Predicted binding of a 65-residue minibinder to an SMI1/KNR4 family protein

The most distinctive residue of this binding site was a loop phenylalanine, an exposed aromatic ring set directly after two aspartates. Around it lay more acidic residues, a proline-containing loop and, further along, a tryptophan. The site therefore offered a binder two things at once: negative charge to pair with and greasy surface to cover. The target was an SMI1/KNR4 family protein, and the sequence used may be one domain of it. All statements about binding below come from a computer model, as do the structures; nothing was measured.

Target sequence: MHPPIPLLERLREFDGSVDDFYASGFELLPSGEDDGGYPQLSHRIRPFAQANGSGSTYAIWLRDDRADLATLPVLFLGDEGGVHVVARDLPELLRVVASGWSPMGDWGSLDYHDEREEEEEEEDGAEDDGWDPCPENPAFRAWLRESLGLDAAEDPNEIVRAAGDELWEPFAAWIGPLIPDVVSSRRSG

Starting binder sequence: SPFADFTDEEVQAIAEQYGKNPDWLAAMRDGEPYPASFQALDPETQKFARRQLKRAFMDYAKANR

The predicted pose of the binder on its target:
């Protein structure tokens, strides 16, 4: 049984105050829910949120027994395969998801995309502007700044890249003996 | 309900494709009280489930309409 994470409890209060999506694909899992992880490693990999609508999740990597769990790395657990380090800690993850960008992950990489910049430019100018993936994102950004002193990332991929550069090798060394396919399924070419 | 135009066939397809309860989807479509199985969930889980149902409608519409 894992202790509560105060930062996630504060986010859960914000989540309770809004009705609609506040980050693209991001939804906190209900308290006590442990879906989408590696059940045999539930003492070291703790899912806490959905990362997209297809079932990918964010999880804390409990790599040591430190008391402040918000300082532990965050993983992206892909529903189609692929495990990636997405952030060095929870504050960094909140800055990533507050960007409103959408994750695209496969077995080899994880990248975030601003869906509005991916609209077709060769079409006649008709816009698909009735479809806001996170209508409460402005409220989320405001809460993040006012309550936590954090700004949404301008380019979340800078955070993701830095986290991977620092933490992928330690993670791969740790998980490889336990679940070799996680390392061997990482992009081969 | 912004989803009032979905047919029963579409509701069933969404339920199968996204792994959702068809009666819960129909309740959201029609603006009606949710079934007892939904109401038995605690409030946090109900909120999560409502967002998941809404996402399923949105994803289906984007892919199929």

In the starting model, the binder met the target through its fourth helix. Glu44 lay at one end of the contact surface, near target Arg12 and Pro30, and Met58 lay towards the other, on target Trp131. Between them, Lys47, Phe48, Arg51, Gln52, Lys54 and Arg55 faced the acidic loop and Phe21. Each step below was compared with the reference, meaning the best design up to that point.

The first step made the edit A61S. Ala61, on helix 4, made only marginal contact with target Trp131. Here is the call for A61S: predicted binding was flat, and the reference stayed as it was. Ser61 rested more fully against Trp131 in the model, but the change in size was tiny, which probably explains the small effect.

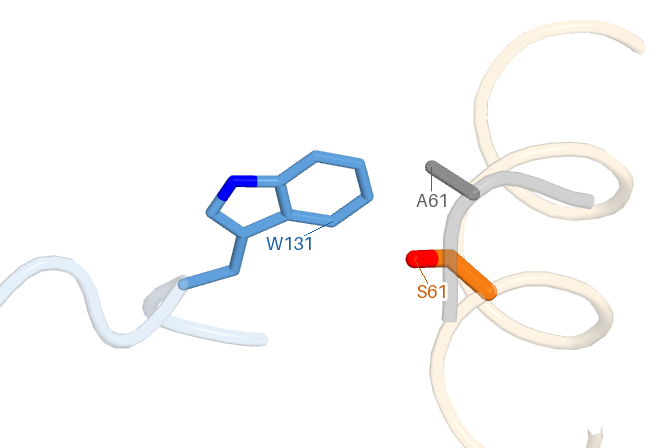
Close-up of A61S, with the old side chain in gray, the new one in orange and target Trp131 in blue. Only one of the repeated predictions is pictured each time, with dashes for its possible hydrogen bonds; the text counts only contacts that most of the models share.

The next step made F48V. Phe48 sat mid-helix and covered target Glu27, Leu28, Leu29, Pro30 and Gln50. Where F48V was made, this binder's predicted affinity slipped by a wide margin, and the reference was kept. The model could not place Val48 reliably, so no new contacts can be read. Valine is smaller and has no ring, and it likely filled this patch less well.

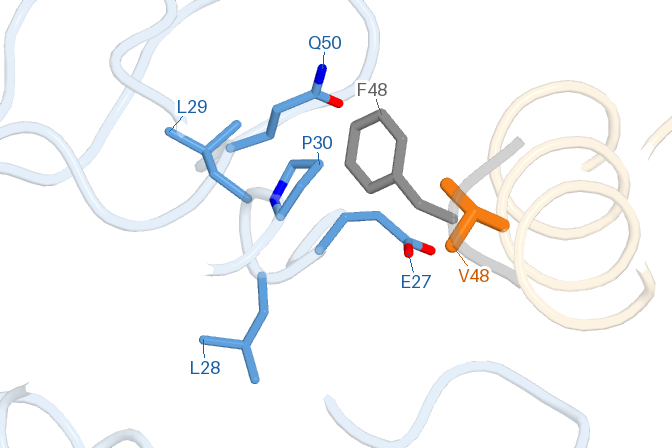
Close-up of F48V, with target Glu27, Leu28, Leu29, Pro30 and Gln50 drawn.

Then came E44R. Glu44 formed a salt bridge with target Arg12, hydrogen-bonded to Ser31 and lay against Pro30 and Ser31. E44R likely favored complex formation, according to the model, and it became the new reference. Arg44 lay against Arg12 and Pro30, with its charge close to the like charge of Arg12, so the local contacts alone do not explain the gain. One possibility is that removing a negative charge suited a largely acidic site.

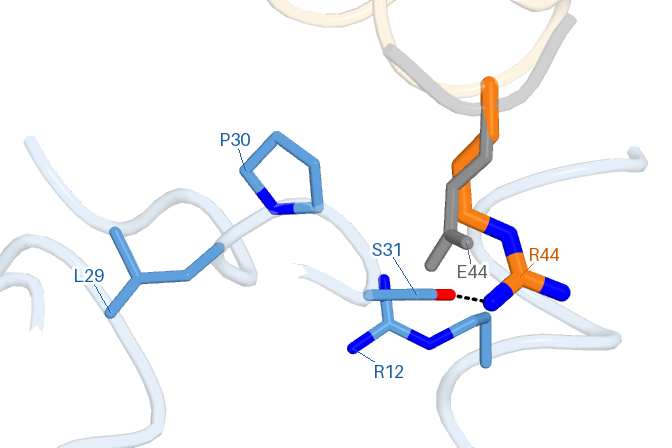
Close-up of E44R, with target Arg12, Leu29, Pro30 and Ser31 drawn.

The following step combined R51M and K62R. Arg51 had a salt bridge with target Asp15, hydrogen bonds to the backbone of Asp15, Val18 and Asp20, and contact with Phe21 and Glu27. Lys62, further along the helix, had no steady target contact. Against the target, the R51M and K62R variant was predicted to perform better than the reference, and both edits were carried forward. Met51 covered Asp19, Asp20, Phe21 and Glu27, while Arg62 formed a salt bridge with Glu119. Nearby, Lys47 gained a salt bridge with Asp15, and Arg50 gained one with Asp19. A nonpolar side chain beside Phe21 and a new charge pair are both plausible reasons, but the step cannot separate them.

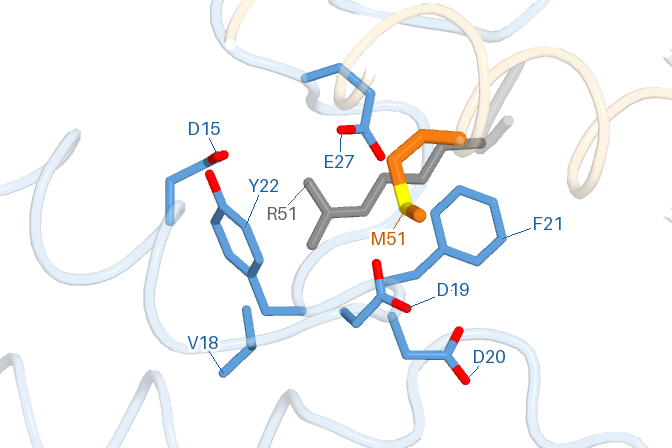
Close-up of R51M, with target Asp15, Val18, Asp19, Asp20, Phe21, Tyr22 and Glu27 drawn.

K47N was tried next. Lys47 now held target Asp15 through a salt bridge and hydrogen-bonded to the backbone of Asp15 and Val18. Here is the call for K47N: predicted binding was down sharply, and the reference did not change. Asn47 had no dependable placement. Asparagine is shorter and uncharged, so it could not replace the salt bridge, which is the likeliest reason for the drop.

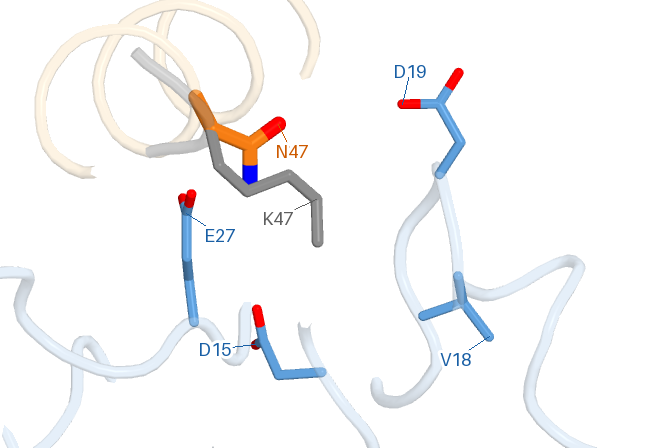
Close-up of K47N, with target Asp15, Val18, Asp19 and Glu27 drawn.

The next step paired R44L with R62N. In the reference, Arg44 had a salt bridge with target Glu9 and lay against Arg12 and Pro30, and Arg62 had its salt bridge with Glu119. Where R44L and R62N were made, this binder's predicted affinity slipped badly, and the reference stood. Neither new side chain was placed with confidence. Both edits removed a positive charge facing an acidic residue, which may have contributed, though the share of each is unknown.

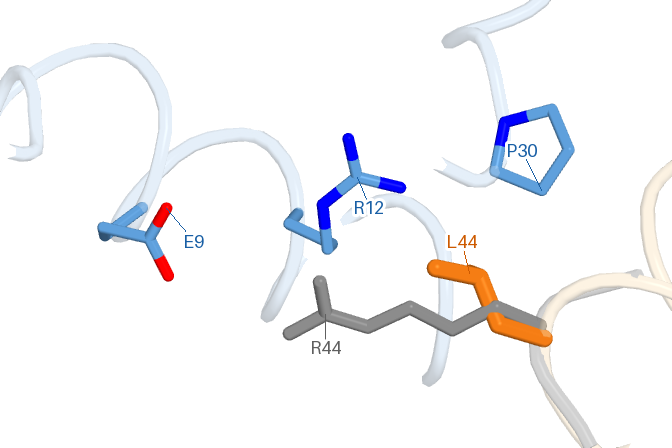
Close-up of R44L, the variant laid onto the earlier design's pose, with target Glu9, Arg12 and Pro30 drawn.

R65E changed the binder's final residue, in a loop at the chain end, where Arg65 had no steady contact with the target. R65E likely left complex formation unaffected, in the model's estimate, and it was not adopted. Glu65 also made no steady contact, although Lys54 gained a salt bridge with target Asp20. A position this detached from the target probably has little influence, even when its charge is reversed.

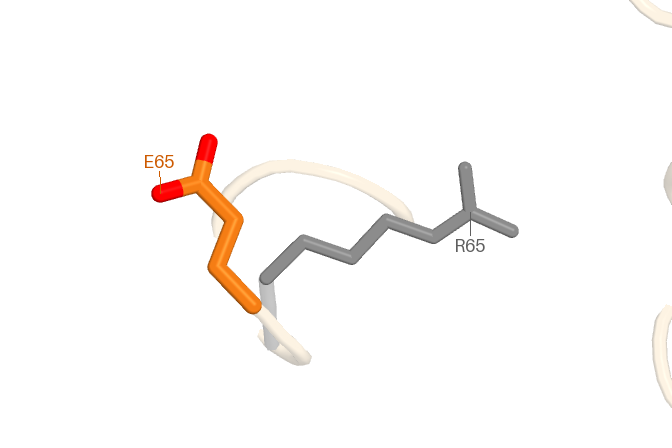
Close-up of R65E, where no target residue is close enough to be drawn.

R44P returned to position 44, where Arg44 still paired with target Glu9 and lay against Arg12 and Pro30. Against the target, the R44P variant was predicted to perform on par with the reference, which was retained. Pro44 kept only the contact with Arg12, while Lys54 again gained a salt bridge with Asp20. That gain may have offset the lost pairing with Glu9. The result also suggests that arginine itself was not essential at this position.

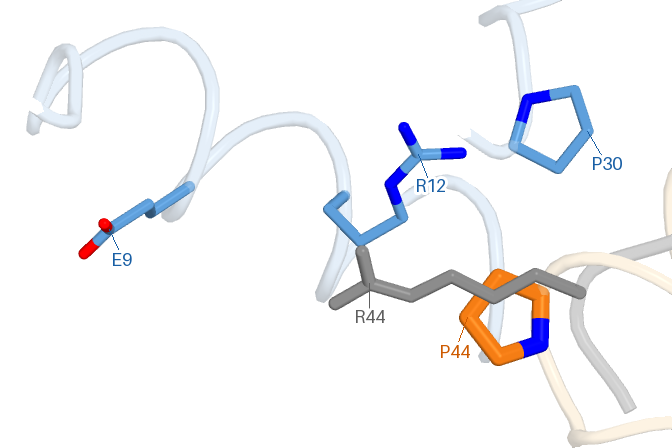
Close-up of R44P, with target Glu9, Arg12 and Pro30 drawn.

F48Y was a smaller change to Phe48, which in the reference covered target Glu27, Leu29 and Pro30. Here is the call for F48Y: predicted binding was down, again by a large amount, and Phe48 stayed. Tyr48 had no trustworthy placement. Tyrosine keeps the ring but adds a polar hydroxyl, which was probably unwelcome against this mostly nonpolar patch.

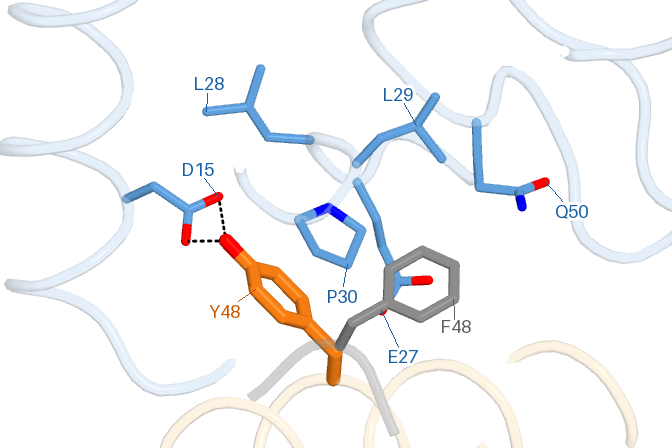
Close-up of F48Y, with target Asp15, Glu27, Leu28, Leu29, Pro30 and Gln50 drawn.

The next step joined S37D and M58I. Ser37, on helix 3, had no steady target contact, while Met58, on helix 4, lay against target Phe21 and Trp131. Where S37D and M58I were made, this binder's predicted affinity climbed, and both edits entered the reference. Asp37 still had no steady contact, and Ile58 lay against Trp131. Isoleucine kept the position nonpolar, but the contacts do not show why the pair did better, or which edit mattered.

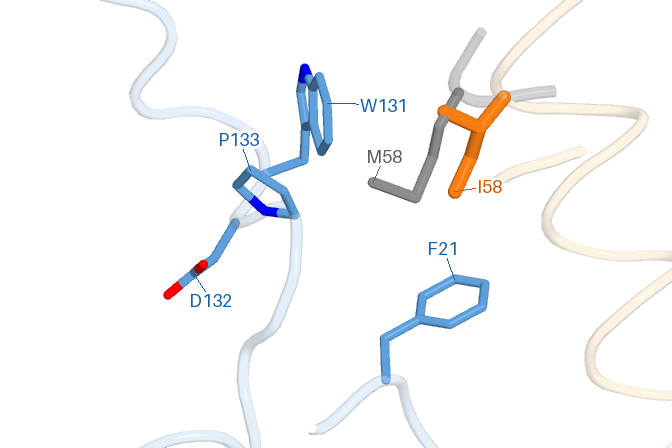
Close-up of M58I, with target Phe21, Trp131, Asp132 and Pro133 drawn.

K47M and F48L were then made together. Lys47 supplied the salt bridge with target Asp15 and the backbone hydrogen bonds to Asp15 and Val18, and Phe48 covered Glu27, Leu29 and Pro30. K47M and F48L likely disfavored complex formation, with a large predicted loss, and the reference was unchanged. Neither new residue was placed with confidence. Methionine cannot form the salt bridge and leucine lacks the ring, but the loss cannot be divided between them.

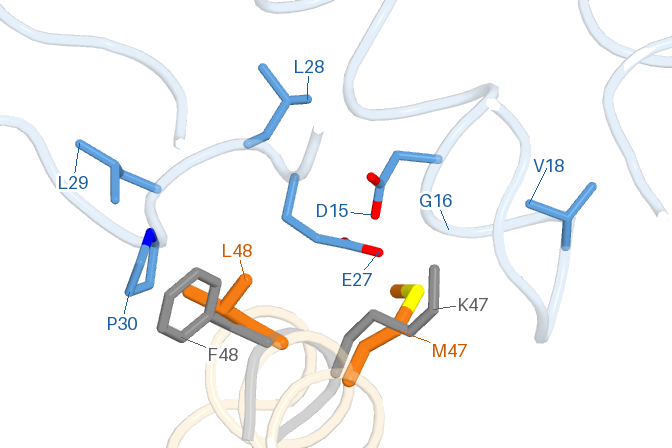
Close-up of K47M and F48L, the variant laid onto the earlier design's pose, with target Asp15, Gly16, Val18, Glu27, Leu28, Leu29 and Pro30 drawn.

K47R came with R55L. Lys47 had the same contacts as before, and Arg55 lay against target Phe21. Against the target, the K47R and R55L variant was predicted to perform far worse than the reference, so neither edit was kept. Yet Arg47 retained the salt bridge with Asp15 and the backbone hydrogen bonds to Asp15 and Val18, and Leu55 still touched Phe21. The contacts do not explain this drop.

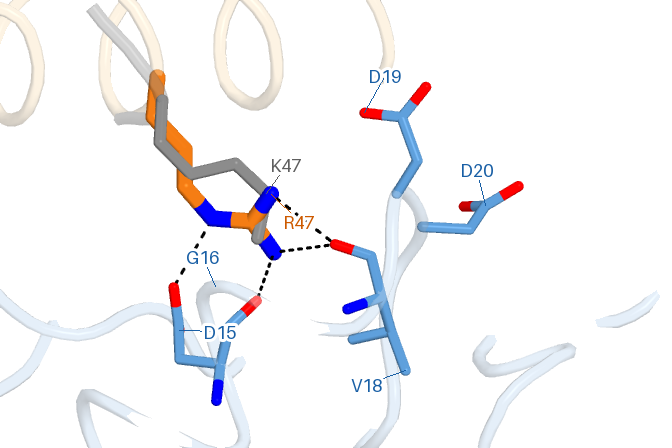
Close-up of K47R, with target Asp15, Gly16, Val18, Asp19 and Asp20 drawn.

F48M was combined with K54P. Phe48 covered target Glu27, Leu29 and Pro30, and Lys54 hydrogen-bonded to the backbone of Asp19 and lay against Phe21. Here is the call for F48M with K54P: predicted binding was down heavily, and the reference held. Neither new side chain had a reliable position. Proline fits poorly within a helix and carries no charge, so K54P may have done harm, but F48M cannot be cleared.

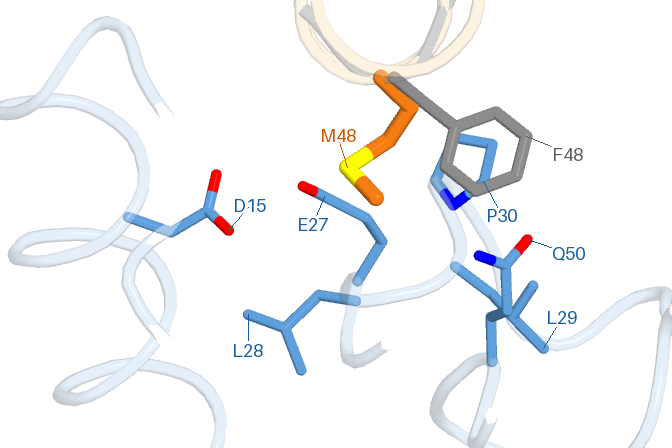
Close-up of F48M, the variant laid onto the earlier design's pose, with target Asp15, Glu27, Leu28, Leu29, Pro30 and Gln50 drawn.

R50H altered a helix 4 residue whose salt bridge with target Asp19 had appeared earlier. Where R50H was made, this binder's predicted affinity climbed, and His50 joined the reference. His50 hydrogen-bonded to Asp19, and Lys54 gained a salt bridge with the same aspartate. The smaller histidine may have left room for both residues to share Asp19.

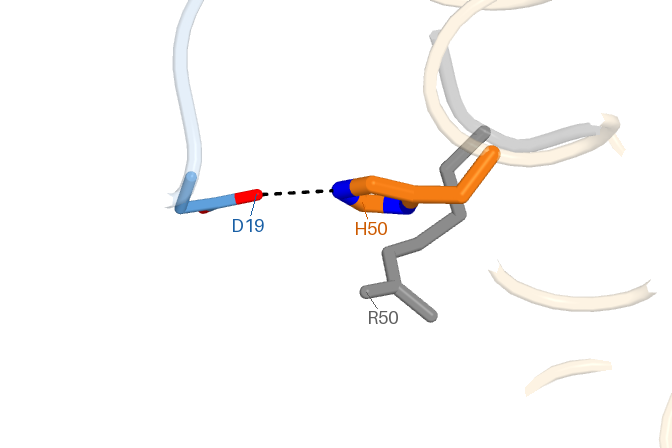
Close-up of R50H, with target Asp19 drawn.

F48L was tried again, this time with I58P. Phe48 covered target Glu27, Leu29 and Pro30, and Ile58 lay against Phe21 and Trp131. F48L and I58P likely disfavored complex formation, with another large predicted loss, and the reference was left alone. Neither replacement was confidently placed. A proline within the helix is a plausible cause, as is the loss of the ring at position 48, and the two cannot be told apart.

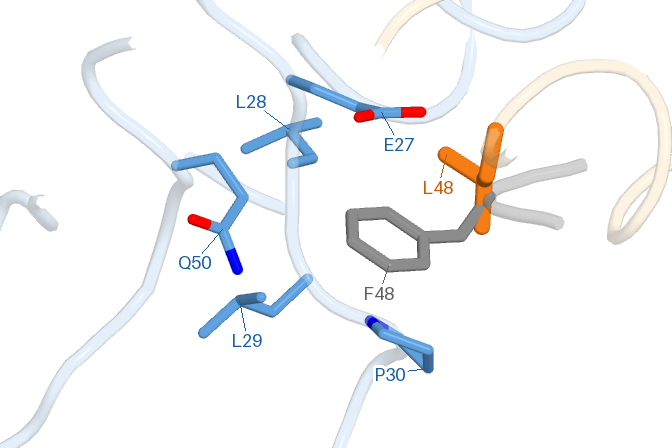
Close-up of F48L, with target Glu27, Leu28, Leu29, Pro30 and Gln50 drawn.

The best design overall was therefore the variant reached with R50H, which carried S37D, E44R, R50H, R51M, M58I and K62R. It was predicted to bind far better than the start, with a confidently modeled interface.

Final binder sequence: SPFADFTDEEVQAIAEQYGKNPDWLAAMRDGEPYPADFQALDPRTQKFAHMQLKRAFIDYARANR

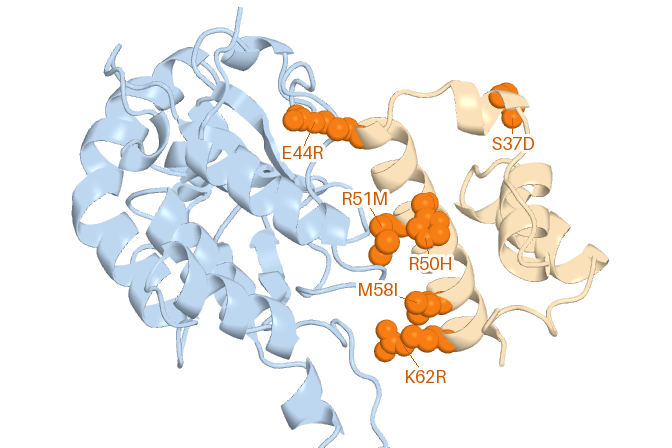
The whole final complex, with the target in pale blue, the binder in pale orange and the side chains that differ from the start shown as orange spheres.

Taken together, the predictions favor a binder helix that places a phenylalanine at position 48 against target Glu27, Leu29 and Pro30. Valine and tyrosine each failed there alone, and leucine and methionine appeared only in failing pairs. They also favor lysine at position 47, to reach Asp15 and the nearby backbone: asparagine was much worse alone, while methionine and arginine were tested only alongside other edits. Near Asp19, histidine at 50 worked well beside Lys54. Around Phe21 and Trp131, nonpolar side chains at 51 and 58 were compatible with gains, though each arrived with a second edit. At position 44, replacing glutamate with arginine helped and proline then matched it, so avoiding a negative charge there may matter more than arginine itself. Arginine at 62 can pair with Glu119 or rest against Trp131, but its own value was never isolated. The main things to avoid are shrinking or adding polarity to residue 48 and giving up the charge at 47. Proline at 54 or 58 is also a risk, though both were seen only in pairs.